Editing a minibinder against a mycobacterial deaminase

The target, a CMP/dCMP-type deaminase domain-containing protein from Mycobacterium: MSPSAPAMLDVAFEEARFGLDEGGIPIGAALFTADGGLLGRGRNRRVQQGDPSLHAEVDAFRAAGRQRDYRSTVMVTTLSPCWYCSGLVRQFKIGALVVGESRTFSGGHEWLAQHGVTVTVVDDPRCTQMMSAFIVEHPELWHEDIGRAP

The starting binder: NLSYEEKKEIVLKYLKILFKEGWKVKAEKNELGFNFAAFSKDGKNVNGGFSDENLVTAAYEAVIEVFKKR

Predicted structure:
Amino acid sequence: MSPSAPAMLDVAFEEARFGLDEGGIPIGAALFTADGGLLGRGRNRRVQQGDPSLHAEVDAFRAAGRQRDYRSTVMVTTLSPCWYCSGLVRQFKIGALVVGESRTFSGGHEWLAQHGVTVTVVDDPRCTQMMSAFIVEHPELWHEDIGRAP
Amino acid sequence: NLSYEEKKEIVLKYLKILFKEGWKVKAEKNELGFNFAAFSKDGKNVNGGFSDENLVTAAYEAVIEVFKKR
């Protein structure tokens, strides 16, 4: 029995909490096999590593290591993926996307659904509430990560 | 589900308690909606909420989690 979308999201949420505790943007992600095997997990490390390209999805994808085929994998993220990370999902034909919330930010998940990715938006209040608190507390860091003026 | 007026009453009641305890609040509005957060006196507890409709609903989401933990 494969784990449910909420169960997979718990892994990504734990990463988001780790990121928040480190002073980073609280976005987490994980990549799973279709059977529910964890391939990799990660979090936004823009602040921690000084690397604006290290979004949670990229971090999880890298942690999963080289895979021959991503078509039956599931990318799980606490927040709707930005355009960059949506491109990663599409480029490697990751078959499914689980999104914790798309209220505080809405990126490319609808575009992915239009192009064959099975998208589930959980709308988990834990993800929304944690992200909202961060945006209020550190709007400058959030604006940097989404390309907005400070 | 609670009405706007019911949420407003709860928010006002809970914020009165939290302010007496030394909590602070902060809000941010953008094109997507309202972000709200409540911060404990020592800064160790932060609870957020969001609404695309109004500030009261965002505040409600933030404050109910504080009281659920009690």
């Amino acid at each position: 029995m494969s784990p449910s979308a909420p169960a997979m999201l718990d892994v990504a949420f734990e990463e988001a909490r780790f990121g928040l505790d480190e002073g980073g943007i609280p976005i987490g992600a994980a990549l799973f096999t279709a059977d529910g095997g964890l391939l990799g997990r990660g979090r936004n490390r823009r602040v921690q590593q000084g690397d604006p390209s290290l979004h949670a999805e990229v971090d999880a994808f890298r942690a999963a290591g080289r895979q021959r085929d991503y078509r039956s994998t599931v990318m799980v993220t606490t927040l709707s993926p930005c355009w960059y990370c949506s491109g990663l999902v599409r480029q490697f034909k990751i078959g499914a996307l689980v999104v914790g919330e798309s209220r505080t930010f809405s990126g490319g998940h609808e575009w992915l659904a239009q192009h064959g990715v099975t998208v589930t938006v959980v709308d988990d209040p834990r993800c929304t509430q944690m992200m909202s608190a961060f945006i209020v507390e550190h709007p400058e860091l959030w604006h940097e990560d989404i390309g907005r003026a400070p | 589900n609670l009405s706007y007026e019911e949420k407003k009453e709860i928010v006002l009641k809970y914020l009165k308690i939290l302010f007496k305890e030394g909590w602070k609040v902060k809000a941010e509005k953008n094109e997507l909606g309202f972000n709200f957060a409540a911060f404990s006196k020592d800064g160790k507890n932060v609870n957020g909420g969001f609404s695309d409709e109004n500030l009261v609903t965002a505040a409600y989401e933030a404050v109910i989690e504080v009281f659920k933990k009690r």

The site comprised a helical surface between Thr128 and His143, a loop from Ser102 to Ser106, and Arg148. The 70-residue binder met it mainly with three strands, a loop and its second helix. Residues numbered above 100 belong to the target, and all others to the binder. Every complex was modelled, so structures and outcomes are predictions rather than measurements. Each round edited the baseline, the best design up to then.

Round 1 combined N35D and F36R on the second strand. Asn35 had hydrogen-bonded to Ser132 and packed against it, while Phe36 only grazed Val136. Predicted binding went sharply downward. The variant had no reliable pose, and the effects of the two new charges could not be separated.

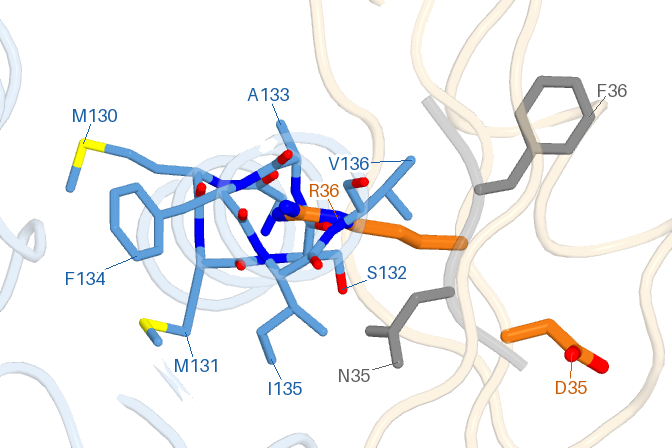
N35D and F36R overlaid on the earlier pose near target Gln129 to Val136, with old side chains gray, new ones orange and target residues blue. The close-ups each come from a single predicted structure, whose polar contacts are dashed; the text goes by what most predictions agree on, which may be fewer bonds.

Round 2 made L32K in the binder loop, where leucine had rested on Phe105. The variant was predicted to be tighter and became the baseline. Lys32 lay against both Thr104 and Phe105, while Glu28 gained contact with Val136 and Asn35 with Ile135. Lysine's long stem probably preserved the packing while its charged tip could stay in water.

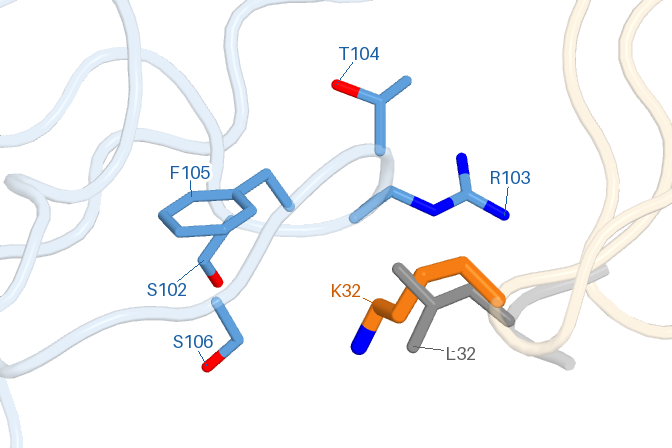
L32K beside target Ser102 to Ser106.

Round 3 made A27N on the first strand, where alanine had only brushed Val136. Predicted affinity stood far below the baseline's. No trustworthy pose emerged, and so marginal an original contact did not explain the drop.

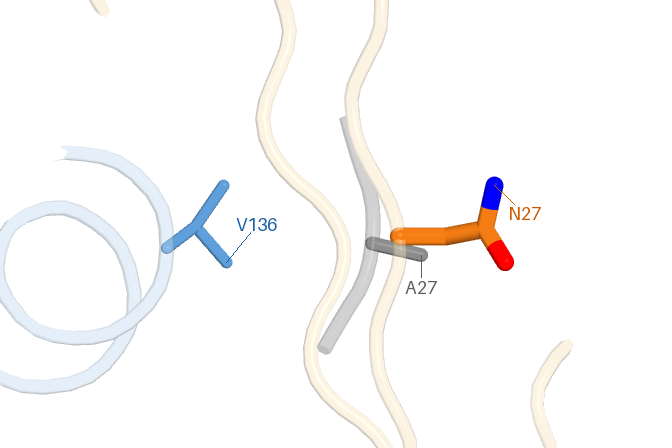
A27N overlaid on the earlier pose near target Val136.

Round 4 evaluated K32G, removing the side chain that lay on Thr104 and Phe105. This binder was expected to bind much more weakly. Gly32 merely skimmed Arg103 and Thr104. Lost packing was a likely cause, perhaps compounded by the flexibility glycine gives a loop.

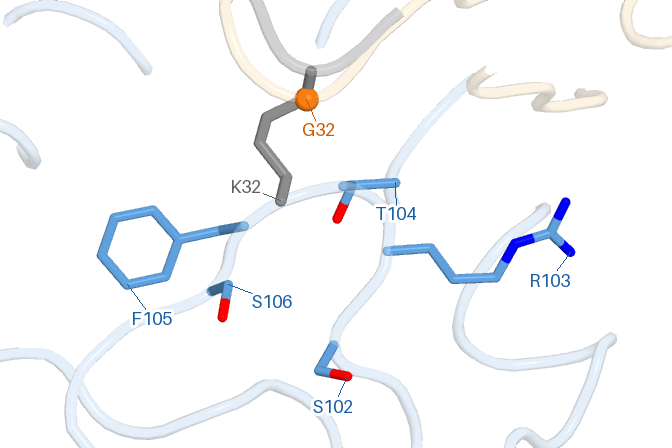
K32G beside target Ser102 to Ser106.

Round 5 made E28Y on the first strand, where glutamate had leaned on Val136. Predicted binding moved upward, and the edit was kept. Tyr28 covered Ile135, Val136 and Pro139, and both packed against and hydrogen-bonded to His143. An aromatic ring with a polar tip seemed well matched to a nonpolar patch bordered by histidine.

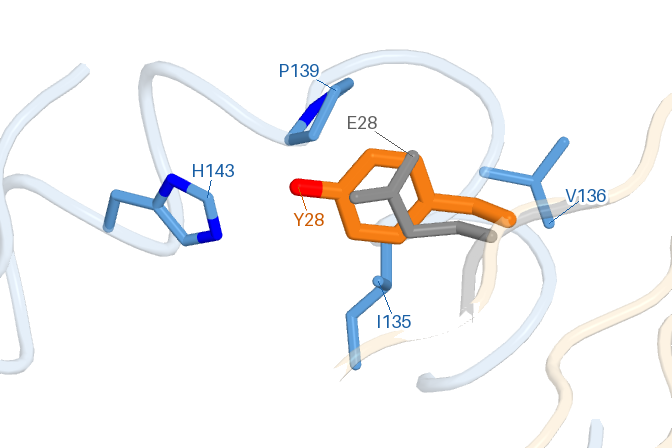
E28Y with target Ile135, Val136, Pro139 and His143.

Round 6 made A37L on the second strand, where alanine had nestled against Ala133 and Val136. The variant was modelled as far looser than the baseline. It could not be placed with confidence. Leucine's forked side chain may have fitted poorly so close to the target helix.

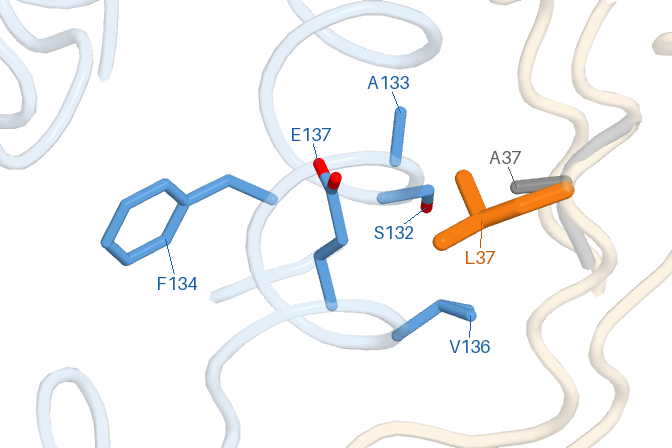
A37L overlaid on the earlier pose near target Ala133, Val136 and Glu137.

Round 7 made N35A, replacing an asparagine that hydrogen-bonded to Ser132 and packed on Ser132 and Ile135. Computed affinity fell below the baseline's. Ala35 still touched Ser132 but lost the hydrogen bond and Ile135, and Phe50 slipped off Thr128. A methyl group was probably too small for this space.

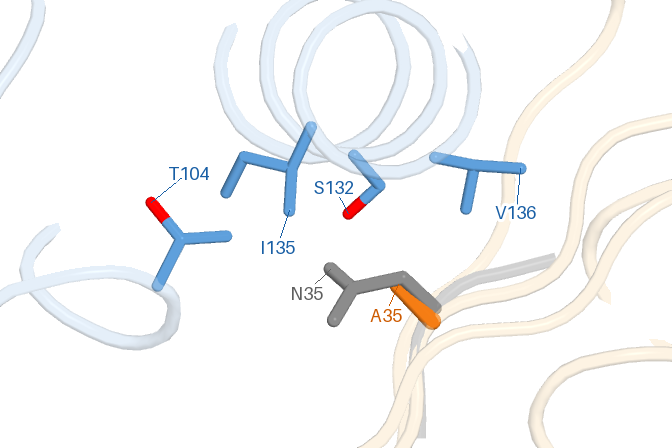
N35A with target Thr104, Ser132, Ile135 and Val136.

Round 8 evaluated N45Y, G48S and F50Y together. Asn45, in a loop, had no lasting contact. On the third strand, Gly48 had grazed Gln129 and Ala133, while Phe50 lay on Arg103, Thr104 and Thr128 and made a backbone hydrogen bond to Arg103. Binding was predicted to be much weaker. The pose was uncertain. New hydroxyls at 48 or 50 might have been awkward to bury, but no edit was isolated.

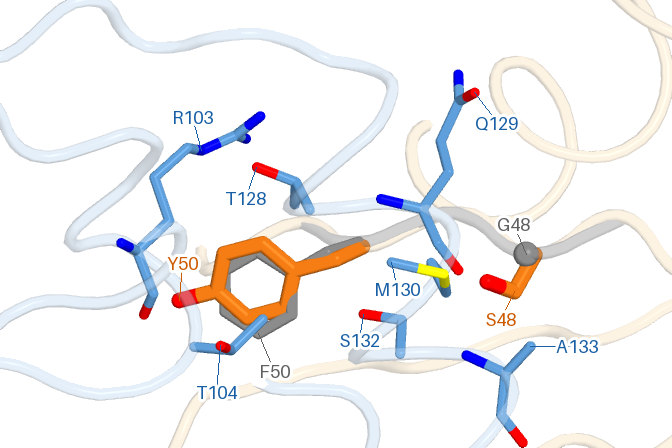
F50Y and G48S overlaid on the earlier pose near target Arg103, Thr104, Thr128, Gln129 and Ala133.

Round 9 paired K32W with F50D. Lys32 had been resting on Thr104, and Phe50 on Arg103, Thr104 and Thr128. The predicted direction was steeply downward. No dependable complex resulted. Aspartate might have been expected to complement Arg103, but it removed a broad packing surface, and the bulky tryptophan could also have interfered.

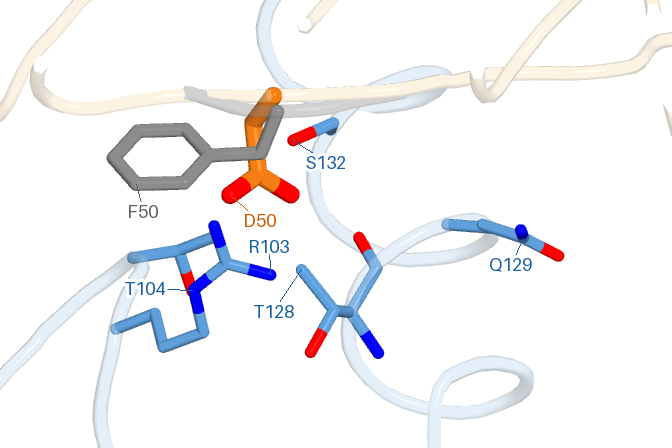
F50D overlaid on the earlier pose near target Arg103, Thr104 and Thr128.

Round 10 made N35D alone, again replacing the amide that bonded to Ser132 and touched Ile135. The model rated the variant much looser, and left its placement unresolved. Aspartate has nearly the shape of asparagine, so the likely problem was burying a charge or losing a hydrogen-bond donor. This edit could have been enough to account for round 1.

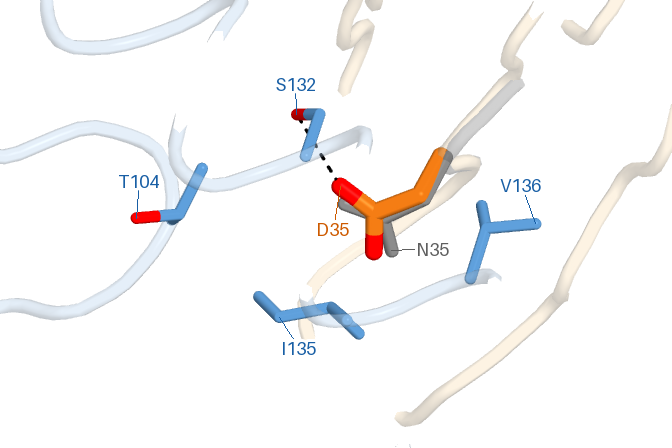
N35D with target Thr104, Ser132, Ile135 and Val136.

Round 11 combined Y28H and A37V. Tyr28 had spanned Ile135, Val136, Pro139 and His143, and Ala37 had sat against Ala133 and Val136. Expected affinity stood far beneath the baseline's. There was no credible pose to inspect. Histidine offered a shorter, more polar ring and valine a branch next to the backbone, and either could have spoiled the fit.

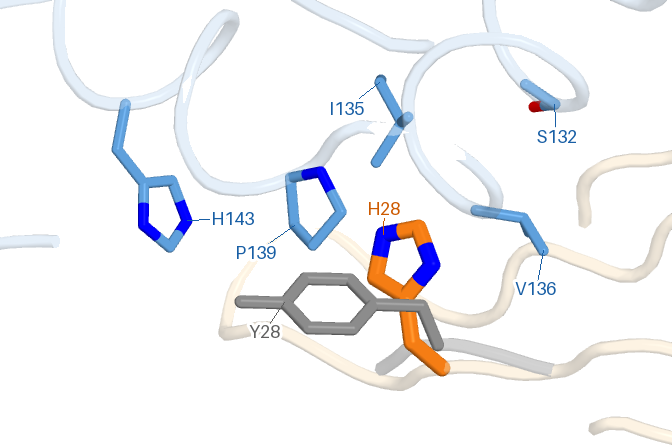
Y28H overlaid on the earlier pose near target Ile135, Val136, Pro139 and His143.

Round 12 evaluated N35F and F39R on the second strand. Asn35 had contacted Ser132 and Ile135, and Phe39 had lain against Glu137. This binder was predicted to bind more strongly and became the baseline. Phe35 gave up the hydrogen bond but reached Thr104, Ser132, Ile135 and Val136, bridging the target's loop and helix. Arg39 formed a salt bridge with Glu137. Both changes looked complementary, though their shares of the gain were unknown.

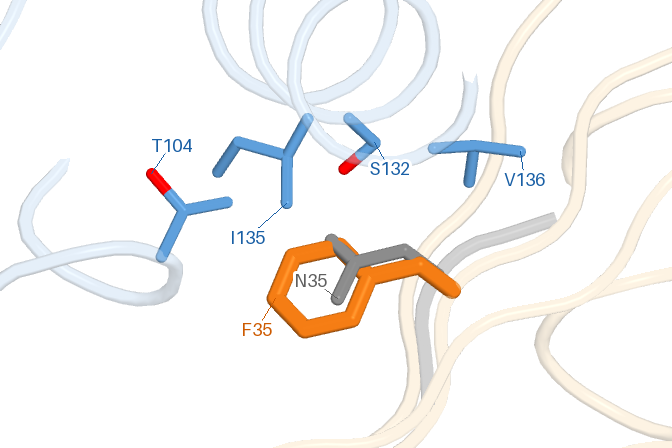
N35F with target Thr104, Ser132, Ile135 and Val136.

Round 13 combined V46H, G49S and E65S. On the third strand, Val46 had lightly touched Ala133 and Glu137, and Gly49 had brushed Ser132. Glu65, on the second helix, had packed against Gln129. Modelled binding turned sharply downward. His46 packed on Ala133 and Glu137 and hydrogen-bonded to the latter, but Ser49 added nothing and Ser65 let go of Gln129. Phe35 also lost Val136, and Phe50 lost Thr104. The scattered losses apparently outweighed the local gain.

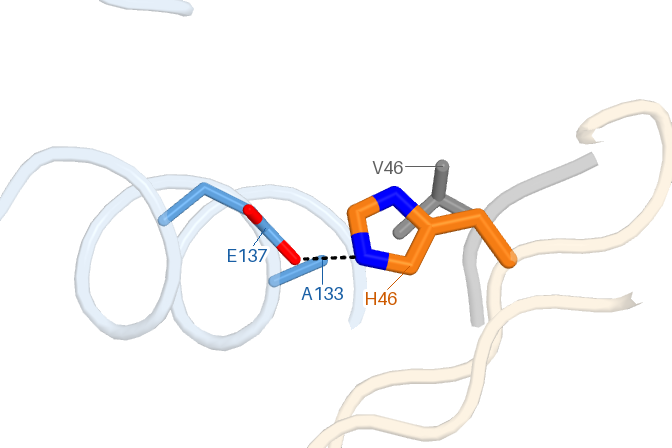
V46H with target Ala133 and Glu137.

Round 14 paired E31A with A37M. Glu31, in the loop, had formed a salt bridge with Arg148, and Ala37 had touched Ala133 and Val136. The variant was predicted to be on par with the baseline, which stayed in place. Ala31 made no lasting contact, while Met37 kept both neighbours and added Glu137. Unbranched, flexible methionine may have fitted where leucine had not. Either the salt bridge mattered little or the added packing offset its loss.

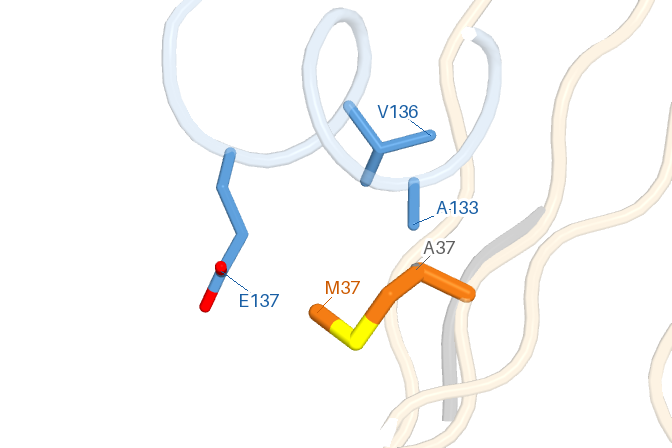
A37M with target Ala133, Val136 and Glu137.

Round 15 made K32A and F50L. Lys32 had touched Thr104, and Phe50 had covered Arg103, Thr104 and Thr128. Predicted affinity came out below the baseline's. Both replacements kept those partners, and Leu50 made a backbone hydrogen bond to Arg103, but Phe35 lost Thr104. The smaller side chains probably packed less fully around the target loop.

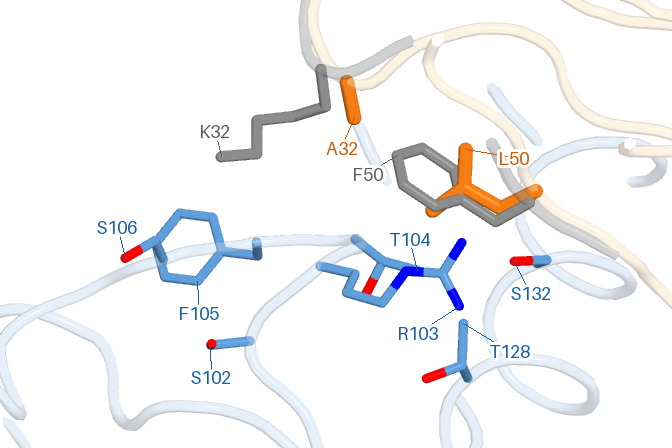
F50L and K32A with target Ser102 to Ser106, Thr128 and Ser132.

Round 16 evaluated E9K, A27N and N47E. Glu9, on the first helix, had no persistent contact, Ala27 had grazed Val136, and Asn47, on the third strand, had grazed Ala133. Stronger binding was predicted, and all three edits were carried forward. The contacts were essentially unchanged and did not explain the gain. A27N alone had fared very poorly in round 3, so its effect seemed to depend on the surrounding sequence.

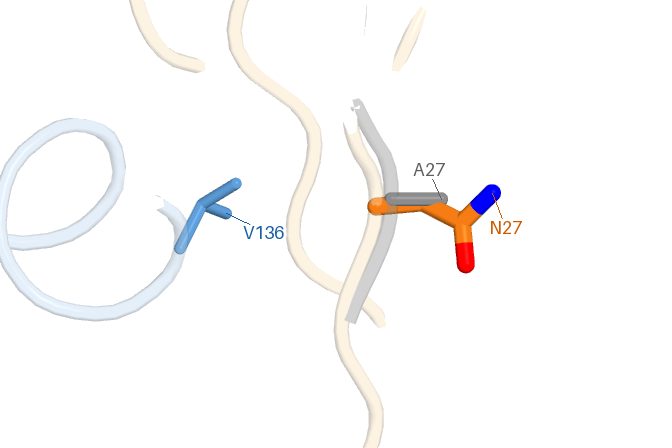
A27N near target Val136.

Round 17 made F35E, replacing the ring that spanned Thr104, Ser132, Ile135 and Val136. Computed binding headed far downward. Glu35 hydrogen-bonded to Ser132 and packed on Ser132 and Ile135, but reached neither Thr104 nor Val136. As with aspartate, an acid seemed ill suited to this largely nonpolar spot, and the hydrogen bond did not compensate.

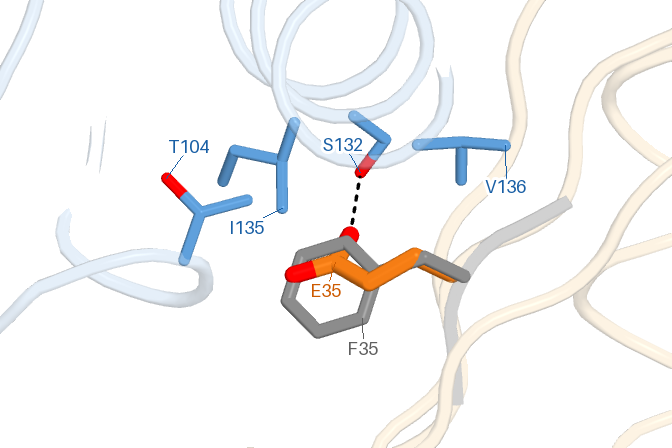
F35E with target Thr104, Ser132, Ile135 and Val136.

Round 18 combined K26N, G48A and D52E. The old residues had made only glancing contacts: Lys26 with Val136 and Glu137, Gly48 with Gln129 and Ala133, and Asp52 with Arg103. The variant was modelled as about as tight as the baseline and was not adopted. Ala48 packed on Gln129, Ser132 and Ala133, Glu52 formed a salt bridge with Arg103, and Asn26 only brushed Val136. However, Ala37 lost Ala133, Phe50 lost Thr104 and Glu65 lost Gln129, so gains and losses appeared to cancel.

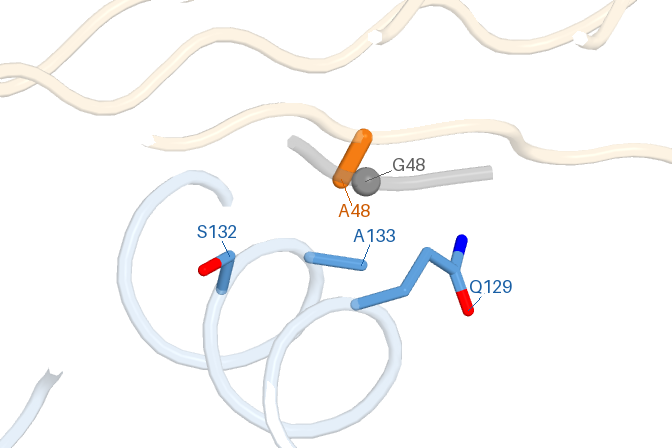
G48A with target Gln129, Ser132 and Ala133.

Round 19 made V46T and E47D on the third strand. Both old residues had skimmed Ala133, and Val46 had also brushed Glu137. Expected affinity stood below the baseline's. The replacements still only grazed Ala133, and Phe35 lost Val136. A small shift in seating was possible, but the local contacts explained little.

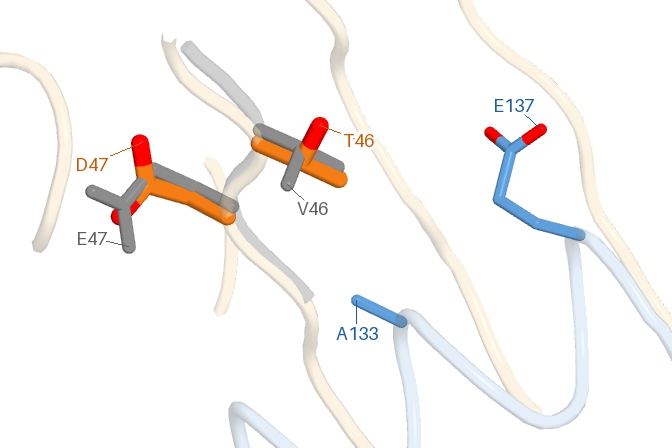
V46T and E47D near target Ala133 and Glu137.

The best design came from round 16 and carried E9K, A27N, E28Y, L32K, N35F, F39R and N47E. It was predicted to bind far better than the start, with a confidently modelled interface.

Its sequence: NLSYEEKKKIVLKYLKILFKEGWKVKNYKNEKGFFFAARSKDGKNVEGGFSDENLVTAAYEAVIEVFKKR

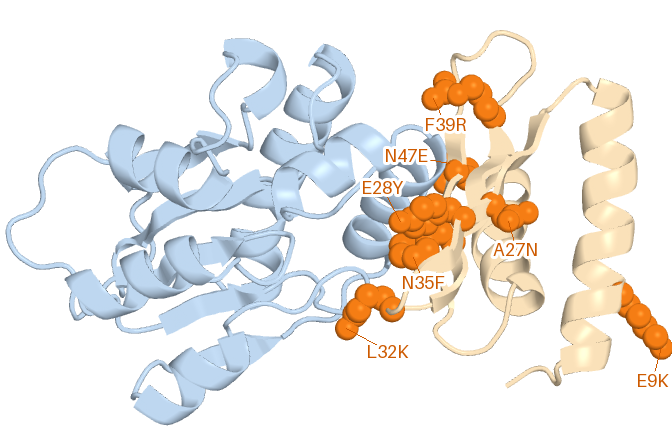
The final complex, with the target pale blue, the binder pale orange and side chains changed from the start as orange spheres.

Overall, the predictions favored aromatic coverage of the target's Ile135 and Val136: tyrosine at binder position 28, extending to Pro139 and hydrogen-bonding to His143, and phenylalanine at 35, reaching across Ser132 to Thr104. At the target loop they favored a long side chain such as lysine at 32 and phenylalanine at 50, over Arg103, Thr104 and Thr128. Position 37, facing Ala133 and Val136, suited alanine and appeared to tolerate methionine. Around this core, Arg39 paired with Glu137, Glu65 packed on Gln129, and Glu31 paired with Arg148, although none was tested alone.

The predictions argued against acids or alanine at 35, glycine at 32 and leucine at 37. They also disfavored replacing Tyr28 or Phe50, or putting valine at 37, though that evidence came from combined edits. New hydrogen bonds or salt bridges brought no predicted gain when packing elsewhere was lost.